# Side-chain edits to a nanobody against a plant cyclin

The target was a cyclin from a flowering plant: MEYLALDSDSDFLMESYSSLDLNGLGKGFSECPRVLSVLSSVLEGTVLKNAIALDVTKKQKRLTIFDGLRPPSLCIRQYLERIFEYSSCSPSCFILAYIYMDRFIHQQPEVPLTSLNVHRLLITSVMVAAKFIDDAFFDNAYYAKVGGVSTTEINRLELELLFTLDFRLQVSIVAFQTCCAHLEKEAGGYQIERPPVKLCKLRGVAARKKEDPNDHALVRINRCNAV

The starting binder was this nanobody: EVQLVESGGGLVQPGGSLRLSCAASGFDDFGATFIGWVRRAPGKGEELVARILPRRSTTSYADSVKGRFTISADISKNTAYLQMNSLRVEDTAVYYCAKLVIIPNSLELEVEYWGQGTLVTVSS

Here is the predicted structure of the unmutated complex.
Amino acid sequence: MEYLALDSDSDFLMESYSSLDLNGLGKGFSECPRVLSVLSSVLEGTVLKNAIALDVTKKQKRLTIFDGLRPPSLCIRQYLERIFEYSSCSPSCFILAYIYMDRFIHQQPEVPLTSLNVHRLLITSVMVAAKFIDDAFFDNAYYAKVGGVSTTEINRLELELLFTLDFRLQVSIVAFQTCCAHLEKEAGGYQIERPPVKLCKLRGVAARKKEDPNDHALVRINRCNAV
Amino acid sequence: EVQLVESGGGLVQPGGSLRLSCAASGFDDFGATFIGWVRRAPGKGEELVARILPRRSTTSYADSVKGRFTISADISKNTAYLQMNSLRVEDTAVYYCAKLVIIPNSLELEVEYWGQGTLVTVSS
Repeated sequence: MEYLALDSDSDFLMESYSSLDLNGLGKGFSECPRVLSVLSSVLEGTVLKNAIALDVTKKQKRLTIFDGLRPPSLCIRQYLERIFEYSSCSPSCFILAYIYMDRFIHQQPEVPLTSLNVHRLLITSVMVAAKFIDDAFFDNAYYAKVGGVSTTEINRLELELLFTLDFRLQVSIVAFQTCCAHLEKEAGGYQIERPPVKLCKLRGVAARKKEDPNDHALVRINRCNAV
Repeated sequence: EVQLVESGGGLVQPGGSLRLSCAASGFDDFGATFIGWVRRAPGKGEELVARILPRRSTTSYADSVKGRFTISADISKNTAYLQMNSLRVEDTAVYYCAKLVIIPNSLELEVEYWGQGTLVTVSS
């Protein structure tokens, strides 16, 4: 039921494509496409909504291999930026990943999206998307490093995702465009732009960099350490 | 064993250009390895000025050099390059080629292997 081919909607869908920076035109200039901001906002809202719903209804959440023991130190936005920067996947992979995650969740009604599973679902879904649509990609060991999981773990996550999706990775152009429009709408209109994350930085080097008004906005450190 | 051999440094006037080369060897997969240029000016710390992931040709630059420096790589030659244009006196530094690794649960990179360095002097 996701196929729509209306002429008036095509102009809106084209604006959604540009607004999300899916063409990669800002890649060397803007550093991070807008799709990451939009997607992180939507996922954060979903996780919060599900946490509230679980608390109110007292329902027992079913655990999967995507569930970790505790919430990761990187927030969803930072994790998406890490995946984009270090996997170098096409921005469209994030739209596909969202579609795959949405399909995964709807196949398993007792498995809501939570702070304990969203990160592993993200890296797994982006990896699968990149292998499906990108002209060059990496092996699972590489994506494991990007995602902060072991190679053994991401191999298991990949199989679980693929089997749950029944290996149906194809997304029609209409379904893709509809998802883009939906994400823009769900994010509640245009949010104030956040400065891009600067990943051209060495561990410990930021503490020795000169504090200069011209350089202050150039480097940003997130002190999210692994545990 | 990993080796990184820089070349192309020298003396240049402000506004001039230089091209640095980094011949890499001992990598399992050069295309899937972050290569960067780190500079150290006299009396200052290290600054990662540029890095590349060769298989995707994706790059990132420090704001201090953005628009003036271009990093590139030739996978067939296991070589990375730094084209430095519109050079300024403050670009004077020793430039090191570096093999970079992703740090778990961090938005930072760490230098795993350093080259010997090549001196760039920008002076009238």

Residues are numbered sequentially along each chain, not by an antibody scheme. Every structure and change in binding described here was computed rather than measured.

The site on the cyclin had three main parts. A helix presented Arg82, Glu85 and Tyr86, with Ser88 just beyond it. A loop offered the acidic Asp134 and Asp135 beside a more hydrophobic surface formed by Ala136, Phe138 and the helical Tyr142. Another loop ran through Lys198 to Arg203. All three of the nanobody's binding loops, or CDRs, met the first part, CDR1 and CDR2 covered the second, and CDR3 and the framework lay against the third. Each step was compared with the parent, meaning the best design up to that point.

1. The Gly31Arg variant showed reduced predicted binding, and the parent stayed. Glycine at this CDR1 position only grazed the target's Phe138, and the much longer arginine did no more. The binder shifted, and its Arg55 gained a hydrogen bond to the backbone of the cyclin's Phe137, while its Arg56 lost packing against Asp134 and a salt bridge to Asp135. The cost may therefore have arisen in CDR2, away from the edit itself.

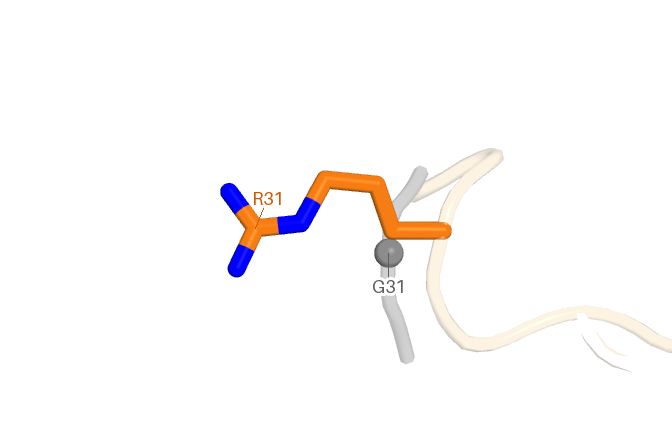
Gly31Arg is shown with the old side chain in gray and the new one in orange; target residues, blue in the close-ups, are too distant to be drawn here. Each close-up shows one of several predicted models, with close polar atoms joined by dashes; the discussion ignores those that don't recur across predictions.

2. The Glu108Val variant looked like neither a better nor a worse binder than the parent in the prediction, and was not kept. In CDR3, glutamate had rested against the target's Arg203, whereas valine only brushed Tyr86. As the pose moved, the binder's Ile102 and Leu107 picked up packing with the cyclin's Tyr142 and Leu74, but its Val38, Leu48 and Arg51 lost packing with Leu202, Cys200 and Glu85. These gains and losses may have roughly cancelled.

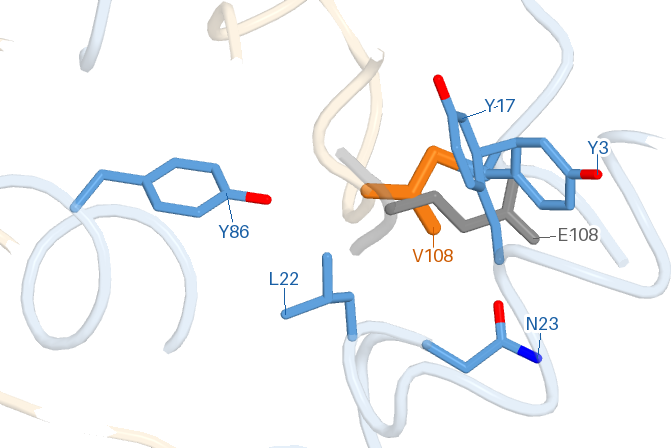
Glu108Val is shown with the old binder laid onto the new pose, among target residues Tyr3, Tyr17, Leu22, Asn23 and Tyr86.

3. With Leu100Asp on the binder, predicted affinity fell far below the parent's, so leucine stayed. This CDR3 residue had made only glancing contact with the target's Leu202, which hardly explains so large a loss, and the variant could not be placed reliably on the cyclin. One possibility is that leucine supported the shape of CDR3 from within, where a charged aspartate would be costly to bury.

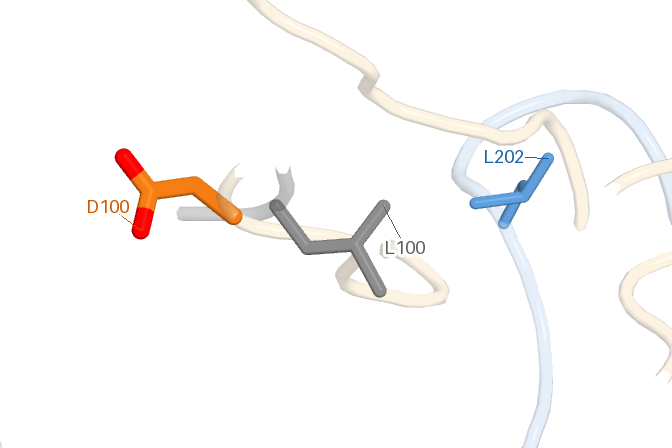
Leu100Asp is laid onto the parent's pose, beside target residue Leu202.

4. The binder with Ala32Tyr was expected to bind far less avidly than the parent, and was dropped. The small CDR1 alanine had nestled against the target's Phe138 and Tyr142. With tyrosine, no dependable pose emerged. Adding an aromatic ring beside other aromatics can be favorable, but here there was probably no room for such a broad, rigid group.

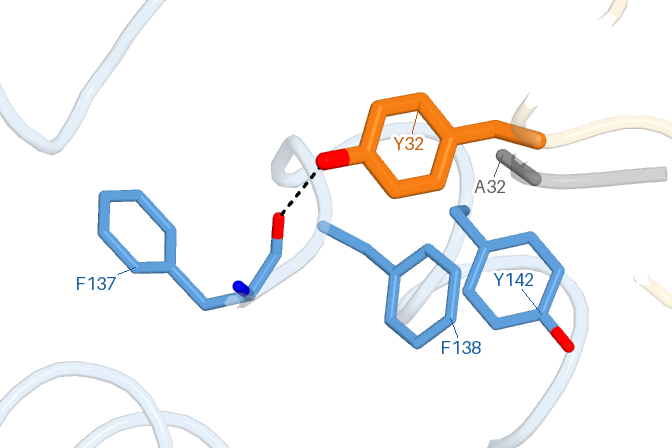
Ala32Tyr is shown with target residues Phe137, Phe138 and Tyr142.

5. Binding was modelled for Arg51Tyr, which hurt it severely and was discarded. Arginine at this CDR2 position had lain against the target's Glu85 and formed a salt bridge with it. Tyrosine found no consistent partner, and in the altered pose the framework residues Val38 and Leu48 lost their packing on the cyclin's Cys200 and Leu202. The charge pair may have helped hold the whole nanobody at a suitable angle.

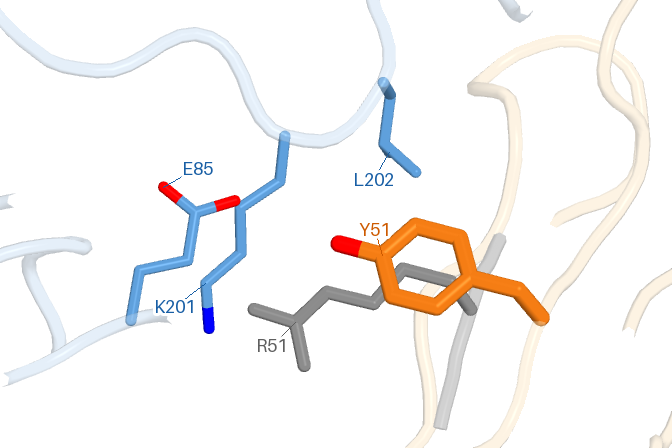
Arg51Tyr is shown with target residues Glu85, Lys201 and Leu202.

6. The Ala32Ile variant showed greatly reduced predicted binding, and alanine stayed. Where alanine had fitted against the target's Phe138 and Tyr142, isoleucine left the binder's placement uncertain. Isoleucine is hydrophobic and smaller than tyrosine, but it branches right next to the backbone. Together, the two edits suggested that this spot had little space for inflexible bulk near the main chain.

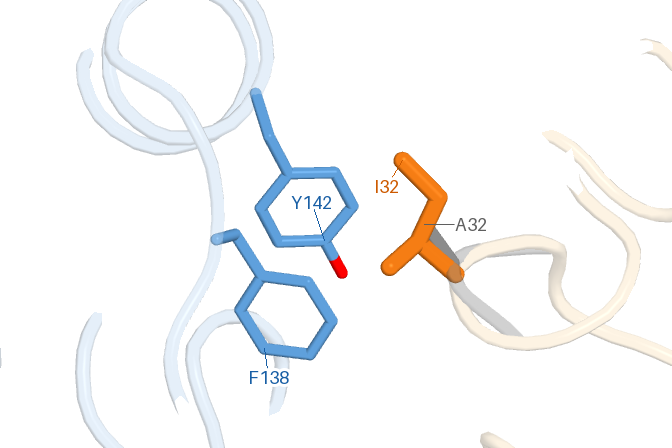
Ala32Ile is laid onto the parent's pose, with target residues Phe138 and Tyr142.

7. The Arg51Leu variant looked like a far worse binder than the parent in the prediction, and was set aside. It gave no trustworthy pose from which to read new contacts. Leucine can mimic part of arginine's hydrocarbon stem, but cannot form its salt bridge with the target's Glu85. With both an aromatic and an aliphatic replacement faring badly, the positive charge seemed the likeliest requirement.

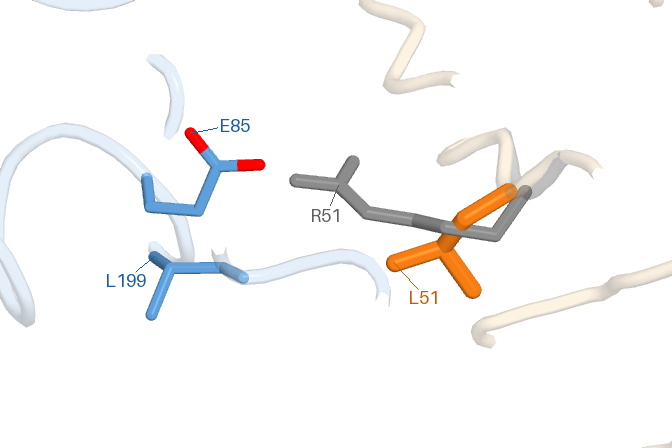
Arg51Leu is laid onto the parent's pose, with target residues Glu85 and Leu199.

8. With Arg55Gln on the binder, computed affinity decreased sharply, and the parent was retained. This CDR2 arginine had covered the target's Ala136 and Phe138, while glutamine reached only Phe138. The pose moved, and the binder's neighboring Arg56 lost its packing on Asp134 and its salt bridges to Asp134 and Asp135. New packing between the binder's Glu108 and the cyclin's Leu202 evidently did not compensate. Although Arg55 made no salt bridge itself, it may have kept its neighbor in position.

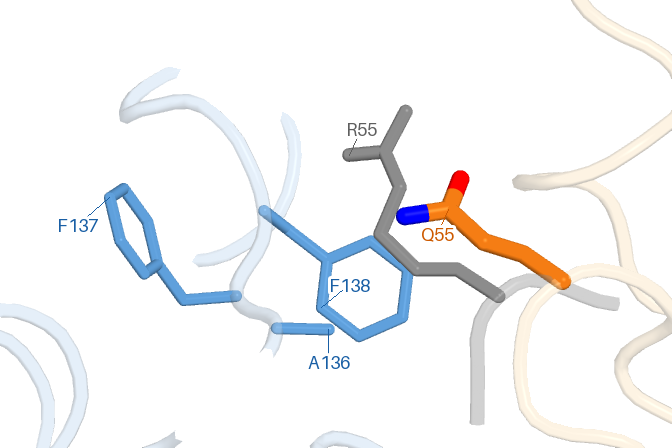
Arg55Gln is shown with target residues Ala136, Phe137 and Phe138.

9. The binder with Arg56Gln was predicted to bind much less avidly than the parent, and was not kept. Arginine had formed salt bridges with the target's Asp134 and Asp135, hydrogen-bonded to the backbones of Ser88 and Ala136, and packed against Ser88, Asp134, Ala136 and Phe138. The glutamine variant had no well-defined pose. Glutamine can donate hydrogen bonds, but it is shorter and neutral, which probably suited this acidic loop poorly.

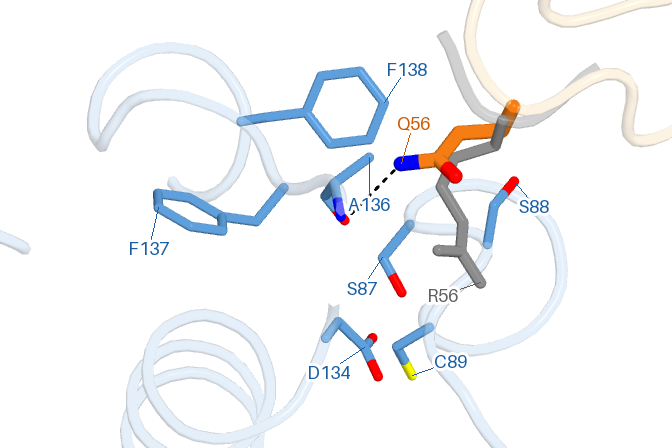
Arg56Gln is shown with target residues including Ser88, Asp134, Ala136 and Phe138.

10. Binding was modelled for Thr58Ala, which helped it, and the variant became the parent. Threonine in CDR2 had packed against the target's Ser88 and hydrogen-bonded to it, whereas alanine scarcely reached it. The binder shifted, and its Arg51 also lost packing against Glu85. The contacts alone do not explain the gain. Perhaps the smaller side chain let CDR2 settle more comfortably, and the hydrogen bond had been worth little more than one to water.

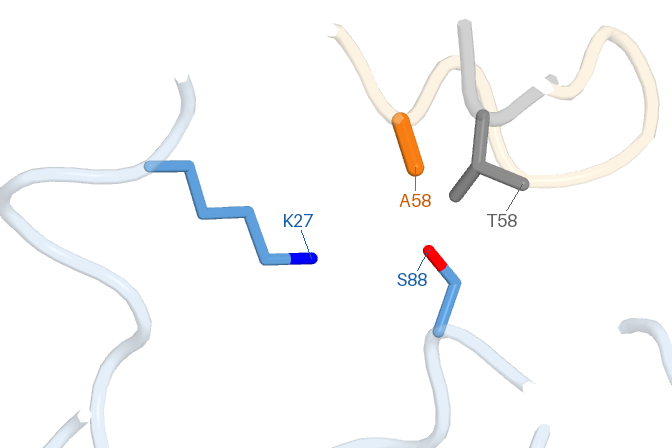
Thr58Ala is shown with target residues Lys27 and Ser88.

11. The Phe34Tyr variant showed much weaker predicted binding than the new parent, so phenylalanine stayed. Both rings at this CDR1 position lay against the target's Tyr86, and tyrosine added a hydrogen bond to the backbone of Glu85. However, the pose changed, bringing the binder's Asp29 near the like-charged Asp139 of the cyclin. The binder's Arg56 also lost its salt bridge to Asp135, and its Glu108 came away from Arg203. Accommodating the hydroxyl apparently cost more than its hydrogen bond returned.

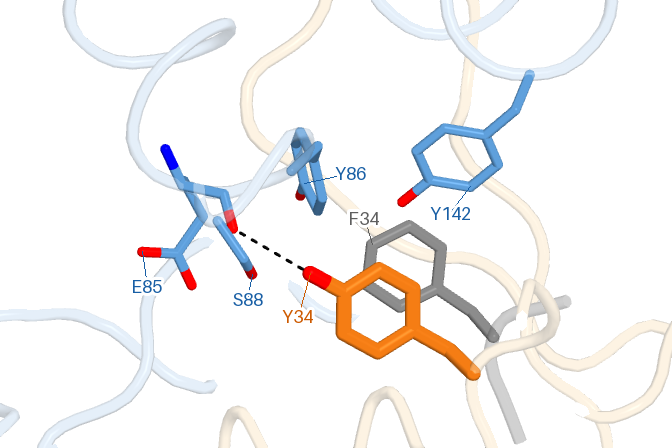
Phe34Tyr is shown with target residues Glu85, Tyr86, Ser88 and Tyr142.

12. The Glu108Gln variant looked like a worse binder than the parent when modelled, and was dropped. Glutamine preserved the backbone hydrogen bond that Glu108 made to the target's Tyr86 in this parent, but not its packing against Arg203. The framework loosened too, as Val38 and Leu48 left the cyclin's Leu202 and Cys200, and Asp63 lost its salt bridge to the cyclin's Lys198. Loss of charge is an incomplete explanation, because neutral valine had been tolerated in the earlier parent.

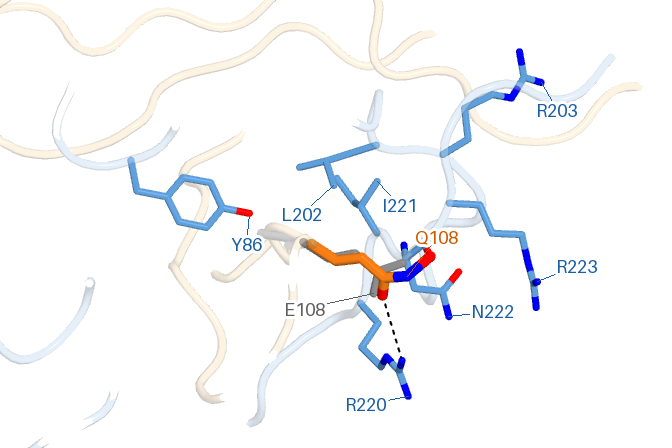
Glu108Gln is shown with target residues including Tyr86, Leu202 and Arg203.

13. With Leu107Asp on the binder, predicted affinity roughly matched that of the parent, which stayed in place. This CDR3 leucine had touched the target's Gln78, Arg82, Val197 and Leu199. Aspartate gave up all that packing, and the binder's Ile103 slipped off Arg203, but the backbone hydrogen bond from position 107 to Tyr86 survived. The main chain may have mattered more than the side chain here, or a negative charge near Arg82 may have offset the losses.

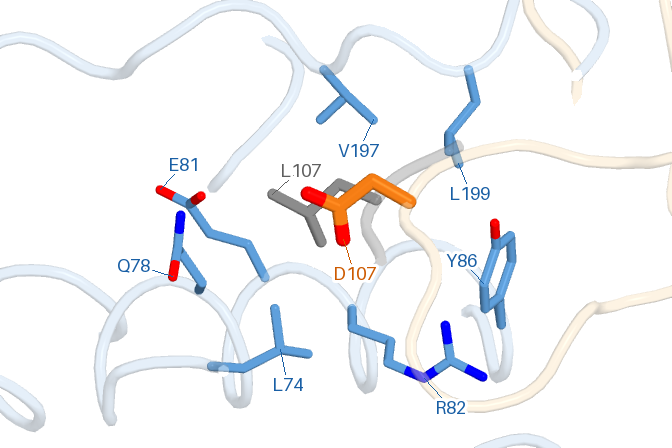
Leu107Asp is shown with target residues including Gln78, Arg82, Tyr86, Val197 and Leu199.

14. The binder with Ala32Gln was expected to bind about as avidly as the parent, and was not carried forward. Glutamine kept alanine's packing against the target's Phe138 and Tyr142 and, in an adjusted pose, hydrogen-bonded to the side chain and backbone of Asp139. Unlike tyrosine or isoleucine, it has a slim, flexible stem that could plausibly thread out of a tight space. Its new bonds may only have repaid the cost of immobilizing that stem and shedding water.

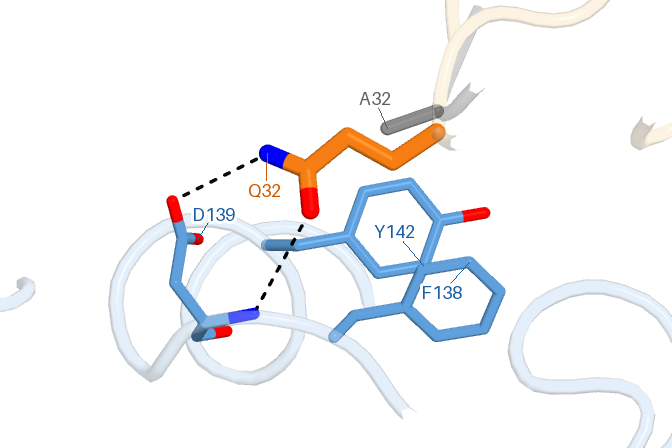
Ala32Gln is shown with target residues Phe138, Asp139 and Tyr142.

15. Binding was computed for Arg56Leu, which hurt it badly and was discarded. Leucine still lay against the target's Ser88, Ala136 and Phe138, but made none of arginine's hydrogen bonds or salt bridges. As the binder moved, its Arg55 lost packing on Ala136 and its Asp63 lost the salt bridge to Lys198. Filling the space with a hydrophobic group was apparently not enough, pointing again to a need for charge.

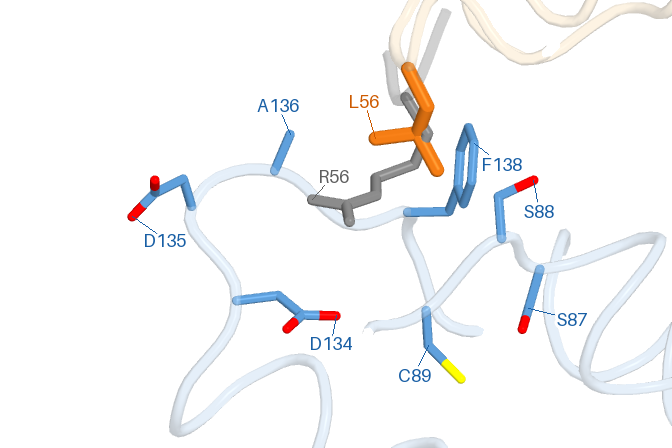
Arg56Leu is shown with target residues including Ser88, Asp134, Asp135, Ala136 and Phe138.

16. The Arg56Lys variant showed improved predicted binding and became the parent, carrying Thr58Ala with it. Lysine retained the salt bridge to the target's Asp134, the hydrogen bond to the Ala136 backbone, and packing against Ser88, Ala136 and Phe138. The bridge to Asp135 went, and in the shifted pose the binder's Leu107 and Glu108 lost packing with Leu199 and Arg203. Set beside glutamine and leucine, lysine supported the case for a positive charge, though the contacts do not show why it surpassed arginine.

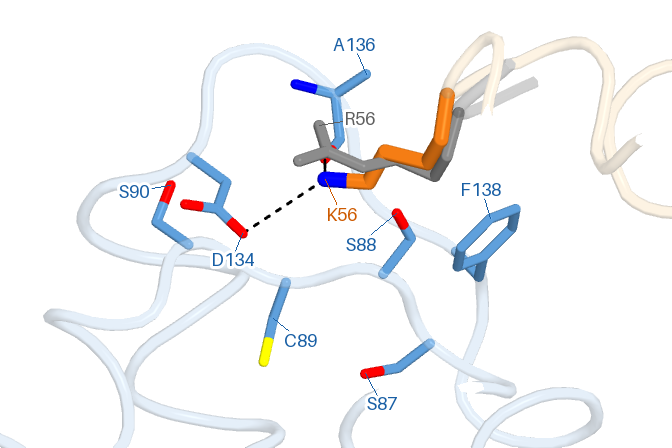
Arg56Lys is shown with target residues including Ser88, Asp134, Ala136 and Phe138.

17. The Ile102Met variant looked like a better binder than the parent in the prediction, and was kept. Isoleucine in CDR3 had rested against the target's Tyr86 and Tyr142. Methionine held both and extended to Lys145 and Val146, while the binder's Leu109 regained a backbone-to-backbone hydrogen bond with Lys201. A longer, unbranched hydrophobic chain probably followed this helical surface better than the compact isoleucine could.

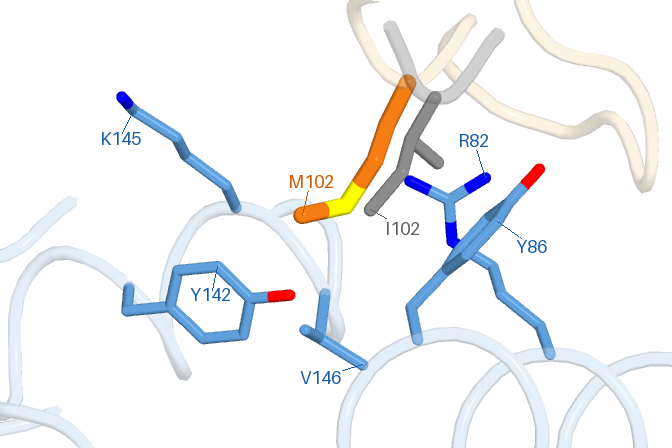
Ile102Met is shown with target residues Arg82, Tyr86, Tyr142, Lys145 and Val146.

The best design overall was Thr58Ala+Arg56Lys+Ile102Met, which was predicted to bind far better than the start, with a confidently modelled interface. Its sequence was: EVQLVESGGGLVQPGGSLRLSCAASGFDDFGATFIGWVRRAPGKGEELVARILPRKSATSYADSVKGRFTISADISKNTAYLQMNSLRVEDTAVYYCAKLVMIPNSLELEVEYWGQGTLVTVSS

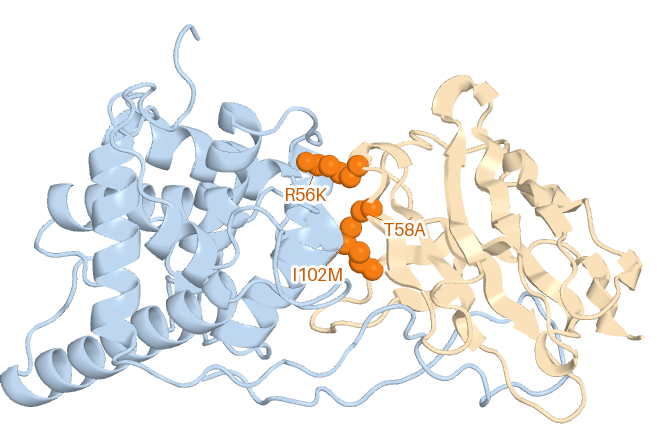
The final complex is shown with the target in pale blue, the binder in pale orange, and the side chains that differ from the start as orange spheres.

For this cyclin, the predictions favored a positively charged CDR2. That meant arginine at binder position 51 facing the target's Glu85, arginine at 55 over Ala136 and Phe138, and lysine ahead of arginine at 56 facing Asp134. Every neutral replacement tried at these positions carried a large predicted penalty. Nearby, alanine was preferred to threonine at 58, despite the lost hydrogen bond.

Against the target's aromatic residues, the predictions favored a close match in shape: phenylalanine at binder position 34 on Tyr86, methionine at 102 reaching across Tyr86 and Tyr142, and a small or slender residue at 32 beside Phe138. CDR3 also held the cyclin's Arg82, Tyr86, Lys201 and Arg203 through backbone hydrogen bonds, and tolerated aspartate at 107 or valine at 108. The models argued against tyrosine or isoleucine at 32, an added hydroxyl at 34 and aspartate at 100, and less strongly against arginine at 31 and glutamine at 108. Throughout, an extra hydrogen bond was a poorer guide to predicted binding than matched charge and a good fit.